# Fitting a nanobody to a cyanobacterial response regulator

A phenylalanine on a helix, with charged side chains close by, marks this site on the target, a Cyanophyceae response regulator with a CheY-like receiver domain and a winged-helix DNA-binding domain.

Target sequence: MTVQLISAEQQVESLKSQNIKKVLLVEDNDANRMLLTDCLSFSGYKVKSLSDGSKFFSTVETFQPDLIVLDLKLPDIDGFFLLKEMQQRFDAAKIPVIIVSGLAFKSDCERAIGLGARRYFVKPVILTELTQAIEKELSCHQK

Starting nanobody (VHH): QVQLVESGGGLVQPGRSLRLSCAASGYTFKYRLLAWYRQAPGKQRELVASIDFDSYPSYADSVKGRFTISRDNGKNTVYLQMNSLKPEDTAVYYCNVNGRDYWGQGTQVTVSS

Co-folded model of the target and the binder:
């Protein structure tokens, strides 16, 4: 008979689970969305994912993410529109938005930053750089 | 049943201008990111210009200052005004909506003396 002991690492993980940060991921490519969802979930985040923009605002309201990862190229709507409307509709919440997009022009990056995005990643993204950026934004936002 | 129809291409001498148009049926352009791509023989398709939902434009360095993208949501149409054309601009030009992997037949632009 083996007695199960709660280690210091298990106690830290239990406390972390009570304060799990929530990430909303919007990515239309099924393989990329599954990969990013798995990566972020393994990193300790609660992840909700969307394949298009149709439920974006209702999901922000119900899920109340701590951070959003947004693709600008979505099948139904311009991601720049979602970014602008997010700032107008949810300004008081100050939810950081990180862009992950196939749009590689400098002016696209400048446009997104001007509309309130915190970071801009051009696809293909390096997953460790993305998770590091997410961790940084969530730490700074706790002020 | 989205159909994209590009038009306005042709054969022109260097330094001349052309205006491309792209209209869609079964799909509204309002609130969408619109773009022009081009593909020269034996080359990969490349982004030339884009215009967001609020008419904010972006351009490839090779066309900046010479090309102007614009949109008319009421006509469900996106335009590309191409000035000071060079032989290097020779390609088939395609319009695109939201970066989708969905393409029409395109319109040929040939710049040669």
């Amino acid at each position: 008979m083996t007695v199960q002991l709660i280690s210091a690492e298990q106690q830290v993980e239990s406390l972390k689970s009570q304060n799990i940060k929530k990430v909303l991921l919007v990515e239309d490519n099924d393989a990329n969305r599954m990969l990013l969802t798995d990566c972020l979930s393994f990193s300790g985040y609660k992840v909700k994912s969307l394949s298009d923009g149709s439920k974006f605002f209702s999901t922000v309201e119900t899920f109340q993410p701590d951070l959003i990862v947004l693709d600008l190229k979505l099948p139904d709507i311009d991601g720049f529109f979602l970014l602008k409307e997010m700032q107008q509709r949810f300004d008081a919440a100050k939810i950081p938005v990180i862009i992950v997009s196939g749009l590689a022009f400098k002016s696209d990056c400048e446009r997104a930053i001007g509309l309130g995005a915190r970071r801009y990643f051009v696809k293909p993204v390096i997953l460790t750089e993305l998770t590091q950026a997410i961790e940084k934004e969530l730490s700074c936002h706790q002020k | 049943q989205v159909q994209l129809v590009e038009s306005g291409g042709g054969l022109v001498q260097p330094g001349r201008s052309l205006r491309l148009s792209c209209a869609a049926s079964g799909y509204t352009f309002k609130y969408r990111l619109l773009a022009w791509y081009r593909q020269a023989p034996g080359k990969q398709r490349e982004l030339v210009a884009s215009i967001d939902f609020d008419s904010y434009p972006s351009y490839a360095d090779s066309v900046k200052g010479r090309f102007t993208i614009s949109r008319d949501n009421g006509k469900n149409t996106v335009y590309l005004q191409m000035n000071s054309l060079k032989p290097e601009d020779t390609a088939v030009y395609y319009c695109n909506v939201n970066g989708r992997d969905y393409w029409g037949q395109g319109t040929q632009v040939t710049v040669s003396s």

Every structure and binding outcome here is computed rather than measured. Numbering runs sequentially along each chain, not by an antibody scheme, and residues belong to the binder unless marked as the target's. Each round alters the parent sequence, the best design so far, and is compared with it.

## CDR2 and the rim of the interface

Problem 1. In CDR2, S58 lies against target F105 and hydrogen-bonds to target S107 and D108, while Y59 grazes target F105 and S107. G99 in CDR3 brushes target K73. What does S58A+Y59W+G99A do?

Solution. The ranking hardly moves, and the parent sequence stays. A58 keeps the packing but loses the hydrogen bonds, W59 remains peripheral, and A99 finds no lasting contact. A level result can hide opposing effects.

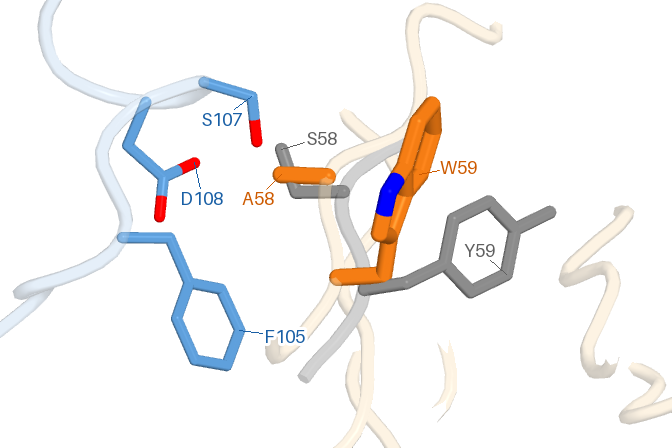
S58A+Y59W beside target F105, S107 and D108, with old side chains gray, new ones orange and target residues blue. Only one of the repeated predictions is pictured each time, with dashes for its possible hydrogen bonds; the text goes by what most predictions agree on, which may be fewer bonds.

Problem 2. F53 in CDR2 nestles among target D78, F80, F81 and K84, and its backbone hydrogen-bonds to that aspartate. How does F53I fare?

Solution. It ranks far lower and is dropped, with no reliable placement on the target. Isoleucine is also hydrophobic, but its branched shape probably cannot replace a flat ring against the target's phenylalanines.

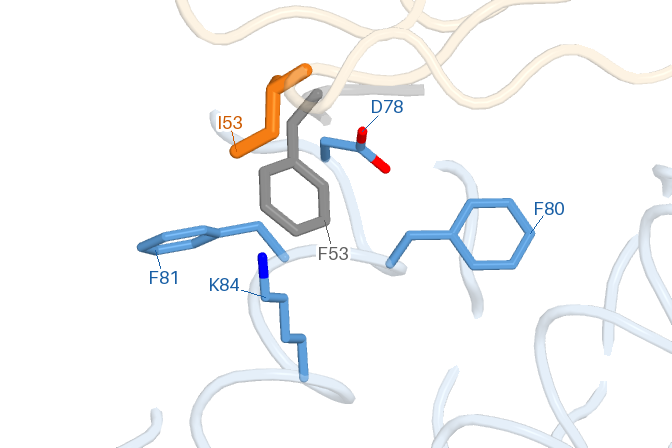
F53I with target D78, F80, F81 and K84.

Problem 3. D52 in CDR2 touches target F80 and forms a salt bridge with target R111, but lies near the like charge of target D78. What follows from D52T?

Solution. The calculation strongly disfavors it and gives no dependable binding mode, so D52 stays. The salt bridge seems to be worth more than any relief from repulsion.

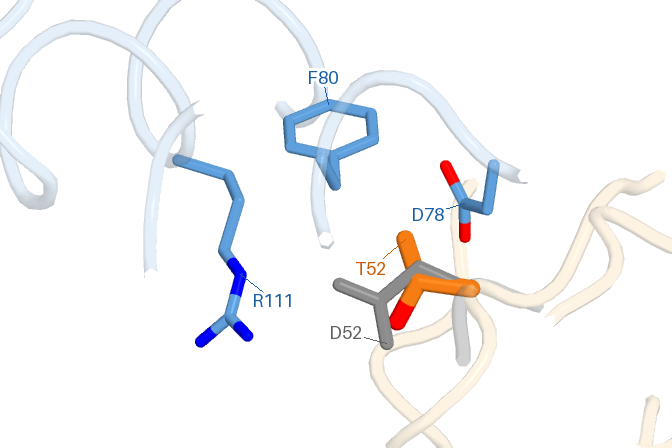
D52T with target D78, F80 and R111.

Problem 4. Y27 in CDR1 only skims target P75. Does Y27N matter?

Solution. Predicted binding is about the same, and the change is not kept. N27 makes no persistent contact, suggesting that this edge position contributes little.

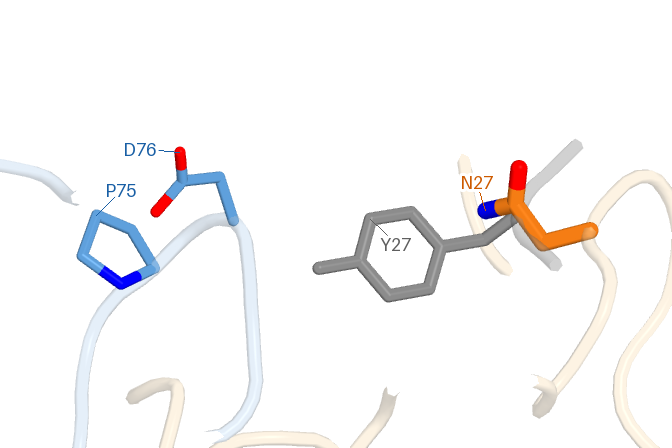
Y27N near target P75 and D76.

Problem 5. Y59 sits at the fringe of target F105 and S107. What happens with Y59W alone?

Solution. The change is expected to enhance affinity and enters the parent sequence. W59 touches the same residues just as lightly, so contacts do not explain the gain. In round 1, S58A, G99A or both apparently offset it.

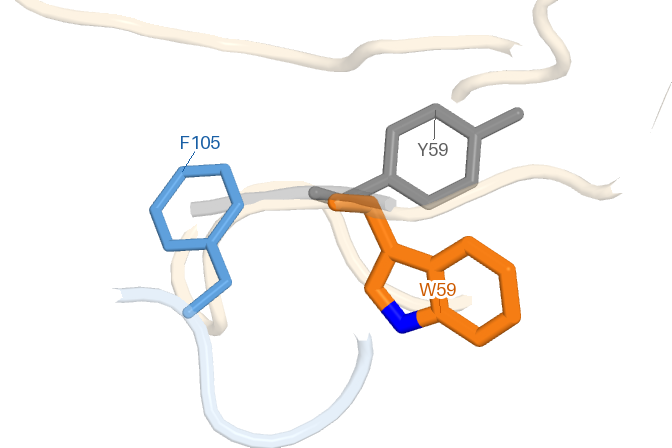
Y59W near target F105.

## CDR1 and the neighboring loops

Problem 6. Y31 in CDR1 rests on target F81 and shares a backbone-to-backbone hydrogen bond with target D78. F53 covers the patch around target F80, and Y56 in CDR2 leans on target R111. What is the effect of Y31T+F53H+Y56L?

Solution. By the model, this design is much less likely to bind, and it is set aside. No trustworthy complex emerges. Losing F53 is a plausible cause, given round 2, but the changes cannot be separated here.

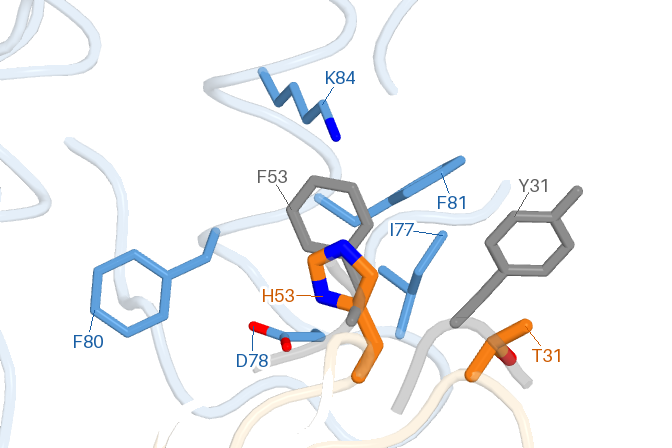
Y31T+F53H with target I77, D78, F80, F81 and K84.

Problem 7. L33 in CDR1 presses against target D78, F80 and L103. How does L33S compare?

Solution. It is predicted to bind far more weakly, with no well-defined placement, so L33 remains. Small, polar serine probably leaves a largely hydrophobic surface uncovered.

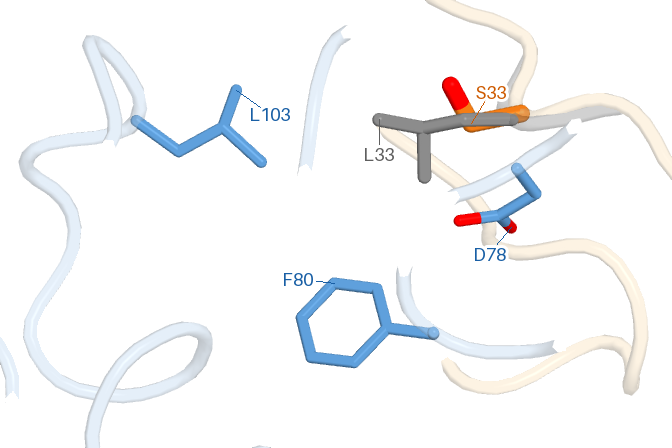
L33S with target D78, F80 and L103.

Problem 8. G99 in CDR3 has only a glancing contact with target K73. What does G99P do?

Solution. It ranks lower and is discarded. P99 meets target D28, K73, L74 and P75, R32 gains a hydrogen bond to the backbone of target P75, and L33 reaches target K73, while R100 loses its packing against target P75. Rigid proline may force a less suitable loop shape despite the added contacts.

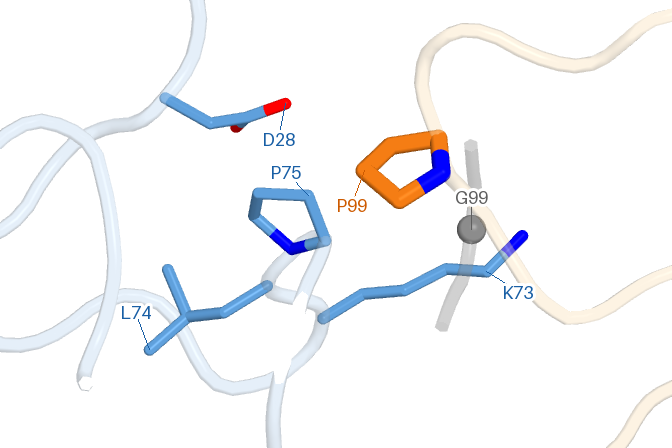
G99P with target D28, K73, L74 and P75, the old binder overlaid on the new pose.

## CDR2 and the target's charged helices

Problem 9. D54 in CDR2 forms salt bridges with target K84 and R111. What comes of D54N?

Solution. The change is expected to reduce affinity sharply and is rejected. The model cannot place this binder with confidence. Asparagine keeps roughly the shape of aspartate, which points to the negative charge as the important feature.

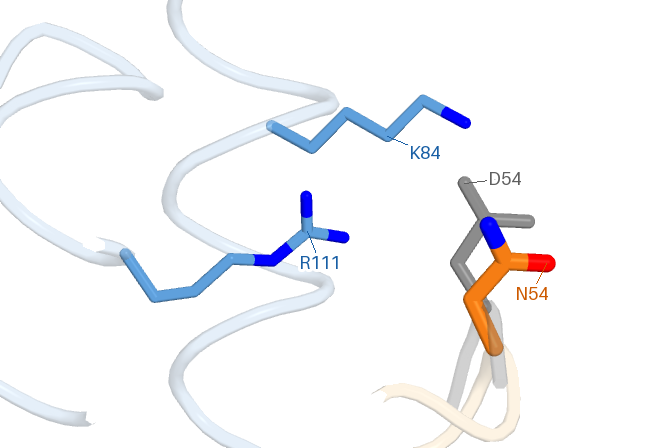
D54N with target K84 and R111.

Problem 10. D52 sits by target D78 and F80, paired with target R111. How does the longer, neutral side chain of D52Q fare?

Solution. It is heavily disfavored by the calculation, leaving the complex uncertain and the parent sequence unchanged. Threonine and glutamine differ in shape but both lack charge, so the lost salt bridge is the simplest shared explanation.

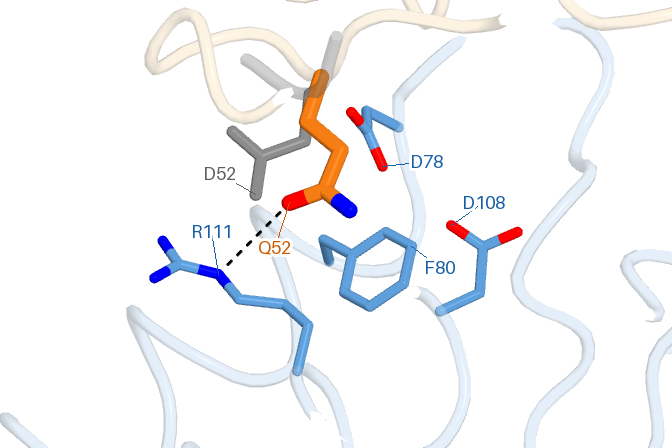
D52Q with target D78, F80, D108 and R111.

Problem 11. Y27 skims target P75, F53 lies among target D78, F80, F81 and K84, and S58 hydrogen-bonds to target S107 and D108. Where does Y27R+F53S+S58N rank?

Solution. It ranks much lower, lacks a convincing bound structure and is not carried forward. Removal of the F53 ring is again a likely cause, though the other changes may contribute.

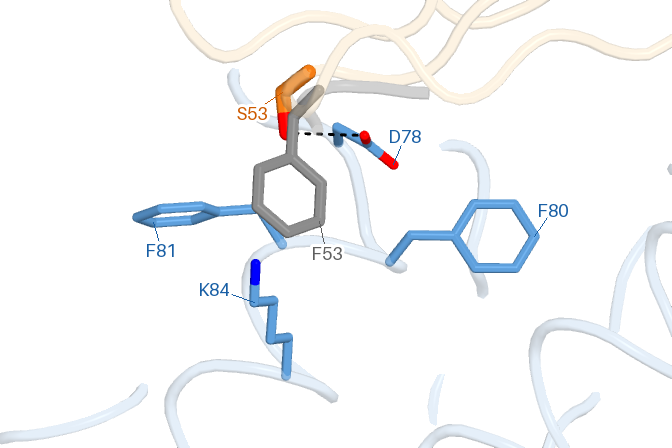
F53S with target D78, F80, F81 and K84.

Problem 12. Y56 lies against target R111. What does Y56R do?

Solution. Binding is predicted to be far weaker, with no reliable arrangement of the two chains, and Y56 stays. An aromatic ring suits arginine's flat, positive end, whereas a second arginine probably repels it.

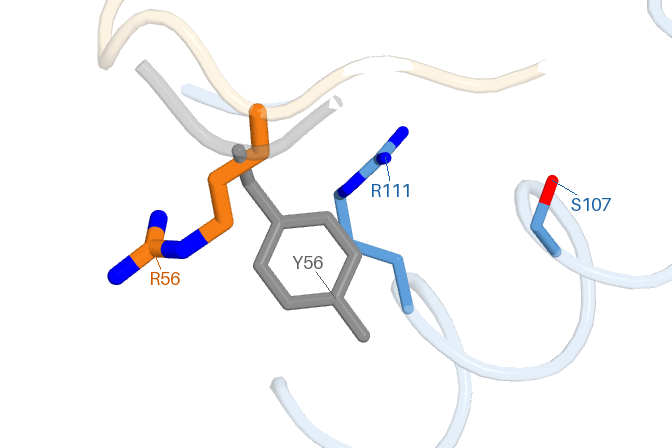
Y56R with target S107 and R111.

## CDR3 and CDR1 along the target's loops

Problem 13. G99, with no side chain, scarcely reaches target K73. What is the effect of G99F?

Solution. The calculation favors it, and F99 joins W59 in the parent sequence. The ring settles against target K73 and L103, and N98 gains a hydrogen bond to the backbone of target I77. Phenylalanine probably covers the leucine and the lysine's hydrocarbon stem without constraining the backbone as proline does.

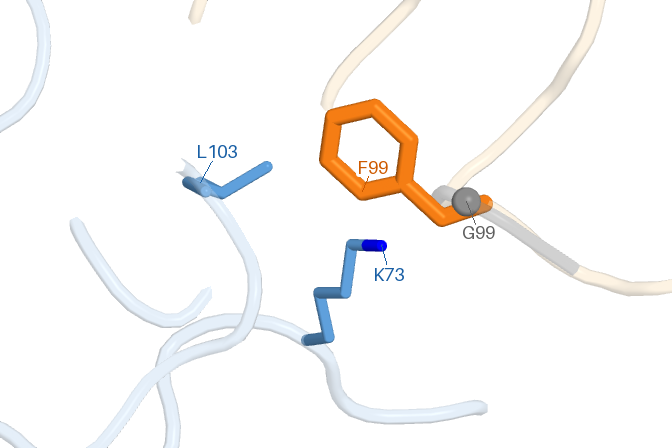
G99F with target K73 and L103.

Problem 14. Y31 contacts target F81 and the backbone of target D78, R32 hydrogen-bonds to the backbone of target D76, and L33 now touches target D78 and F80. How does Y31N+R32S+L33F fare?

Solution. This design is predicted to bind more tightly and becomes the parent sequence. N31 keeps the tyrosine's contacts, S32 merely brushes target D78, and F33 spans target D78, F80 and L103. Elsewhere, S58 gains packing against target F105 and N98 against target P75, but N98 loses its hydrogen bonds to the backbone of target L74 and I77. Fuller hydrophobic coverage at position 33 would agree with round 7, although no single change can take the credit.

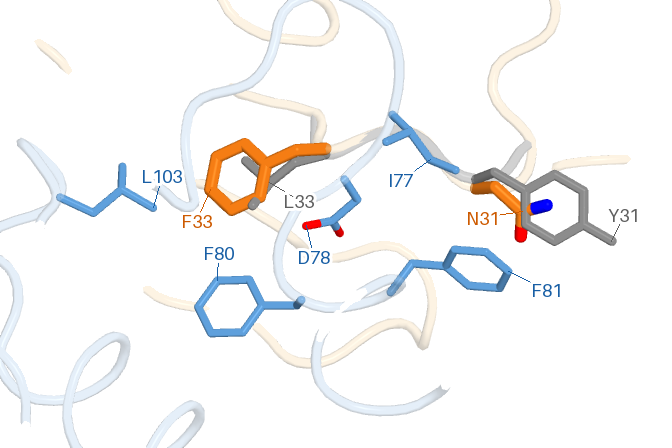
Y31N+L33F with target I77, D78, F80, F81 and L103.

Problem 15. F99 rests on target K73 and L103. What does adding a hydroxyl through F99Y do?

Solution. The model makes this variant less likely to bind, so F99 is retained. Y99 touches the same residues, leaving the drop unexplained by contacts. The hydroxyl may be partly buried without a partner.

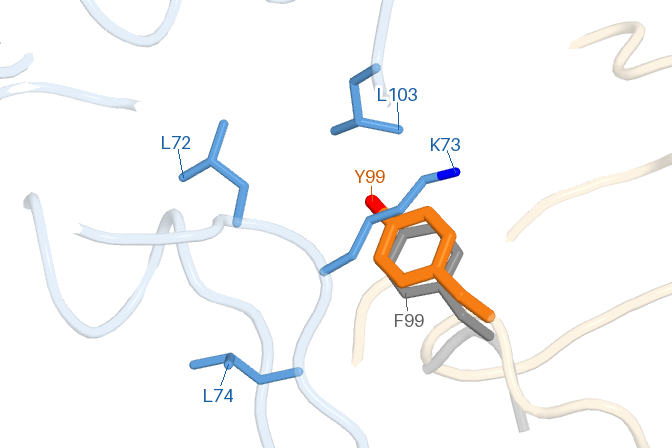
F99Y with target L72, K73, L74 and L103.

## The whole interface

The best design comes from round 14 and carries Y31N+R32S+L33F+Y59W+G99F. It ranks far higher than the starting nanobody, and its interface is predicted with moderate confidence.

Final sequence: QVQLVESGGGLVQPGRSLRLSCAASGYTFKNSFLAWYRQAPGKQRELVASIDFDSYPSWADSVKGRFTISRDNGKNTVYLQMNSLKPEDTAVYYCNVNFRDYWGQGTQVTVSS

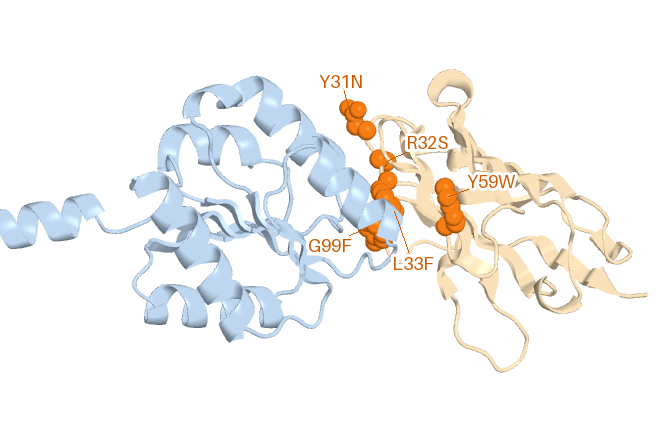
The final complex, with the target pale blue, the binder pale orange and side chains that differ from the start as orange spheres.

The predictions favor a binder that covers target F80 and its surroundings with hydrophobic side chains: phenylalanine at 53 and a large nonpolar residue at 33. Beside this patch, they favor aspartates at 52 and 54 to meet the positive charge of target K84 and R111, with Y56 lying against that arginine.

At position 99, phenylalanine is preferred to glycine, proline or tyrosine for target K73 and L103. Tryptophan is favored at 59 for reasons the contacts do not reveal. Position 31 hydrogen-bonds through its backbone and appears not to need a ring, while S58 supplies polar contacts whose value is not tested alone.

The calculations argue against neutralizing either aspartate, replacing the F53 ring, putting a small polar residue at 33, or facing target R111 with a positive charge at 56.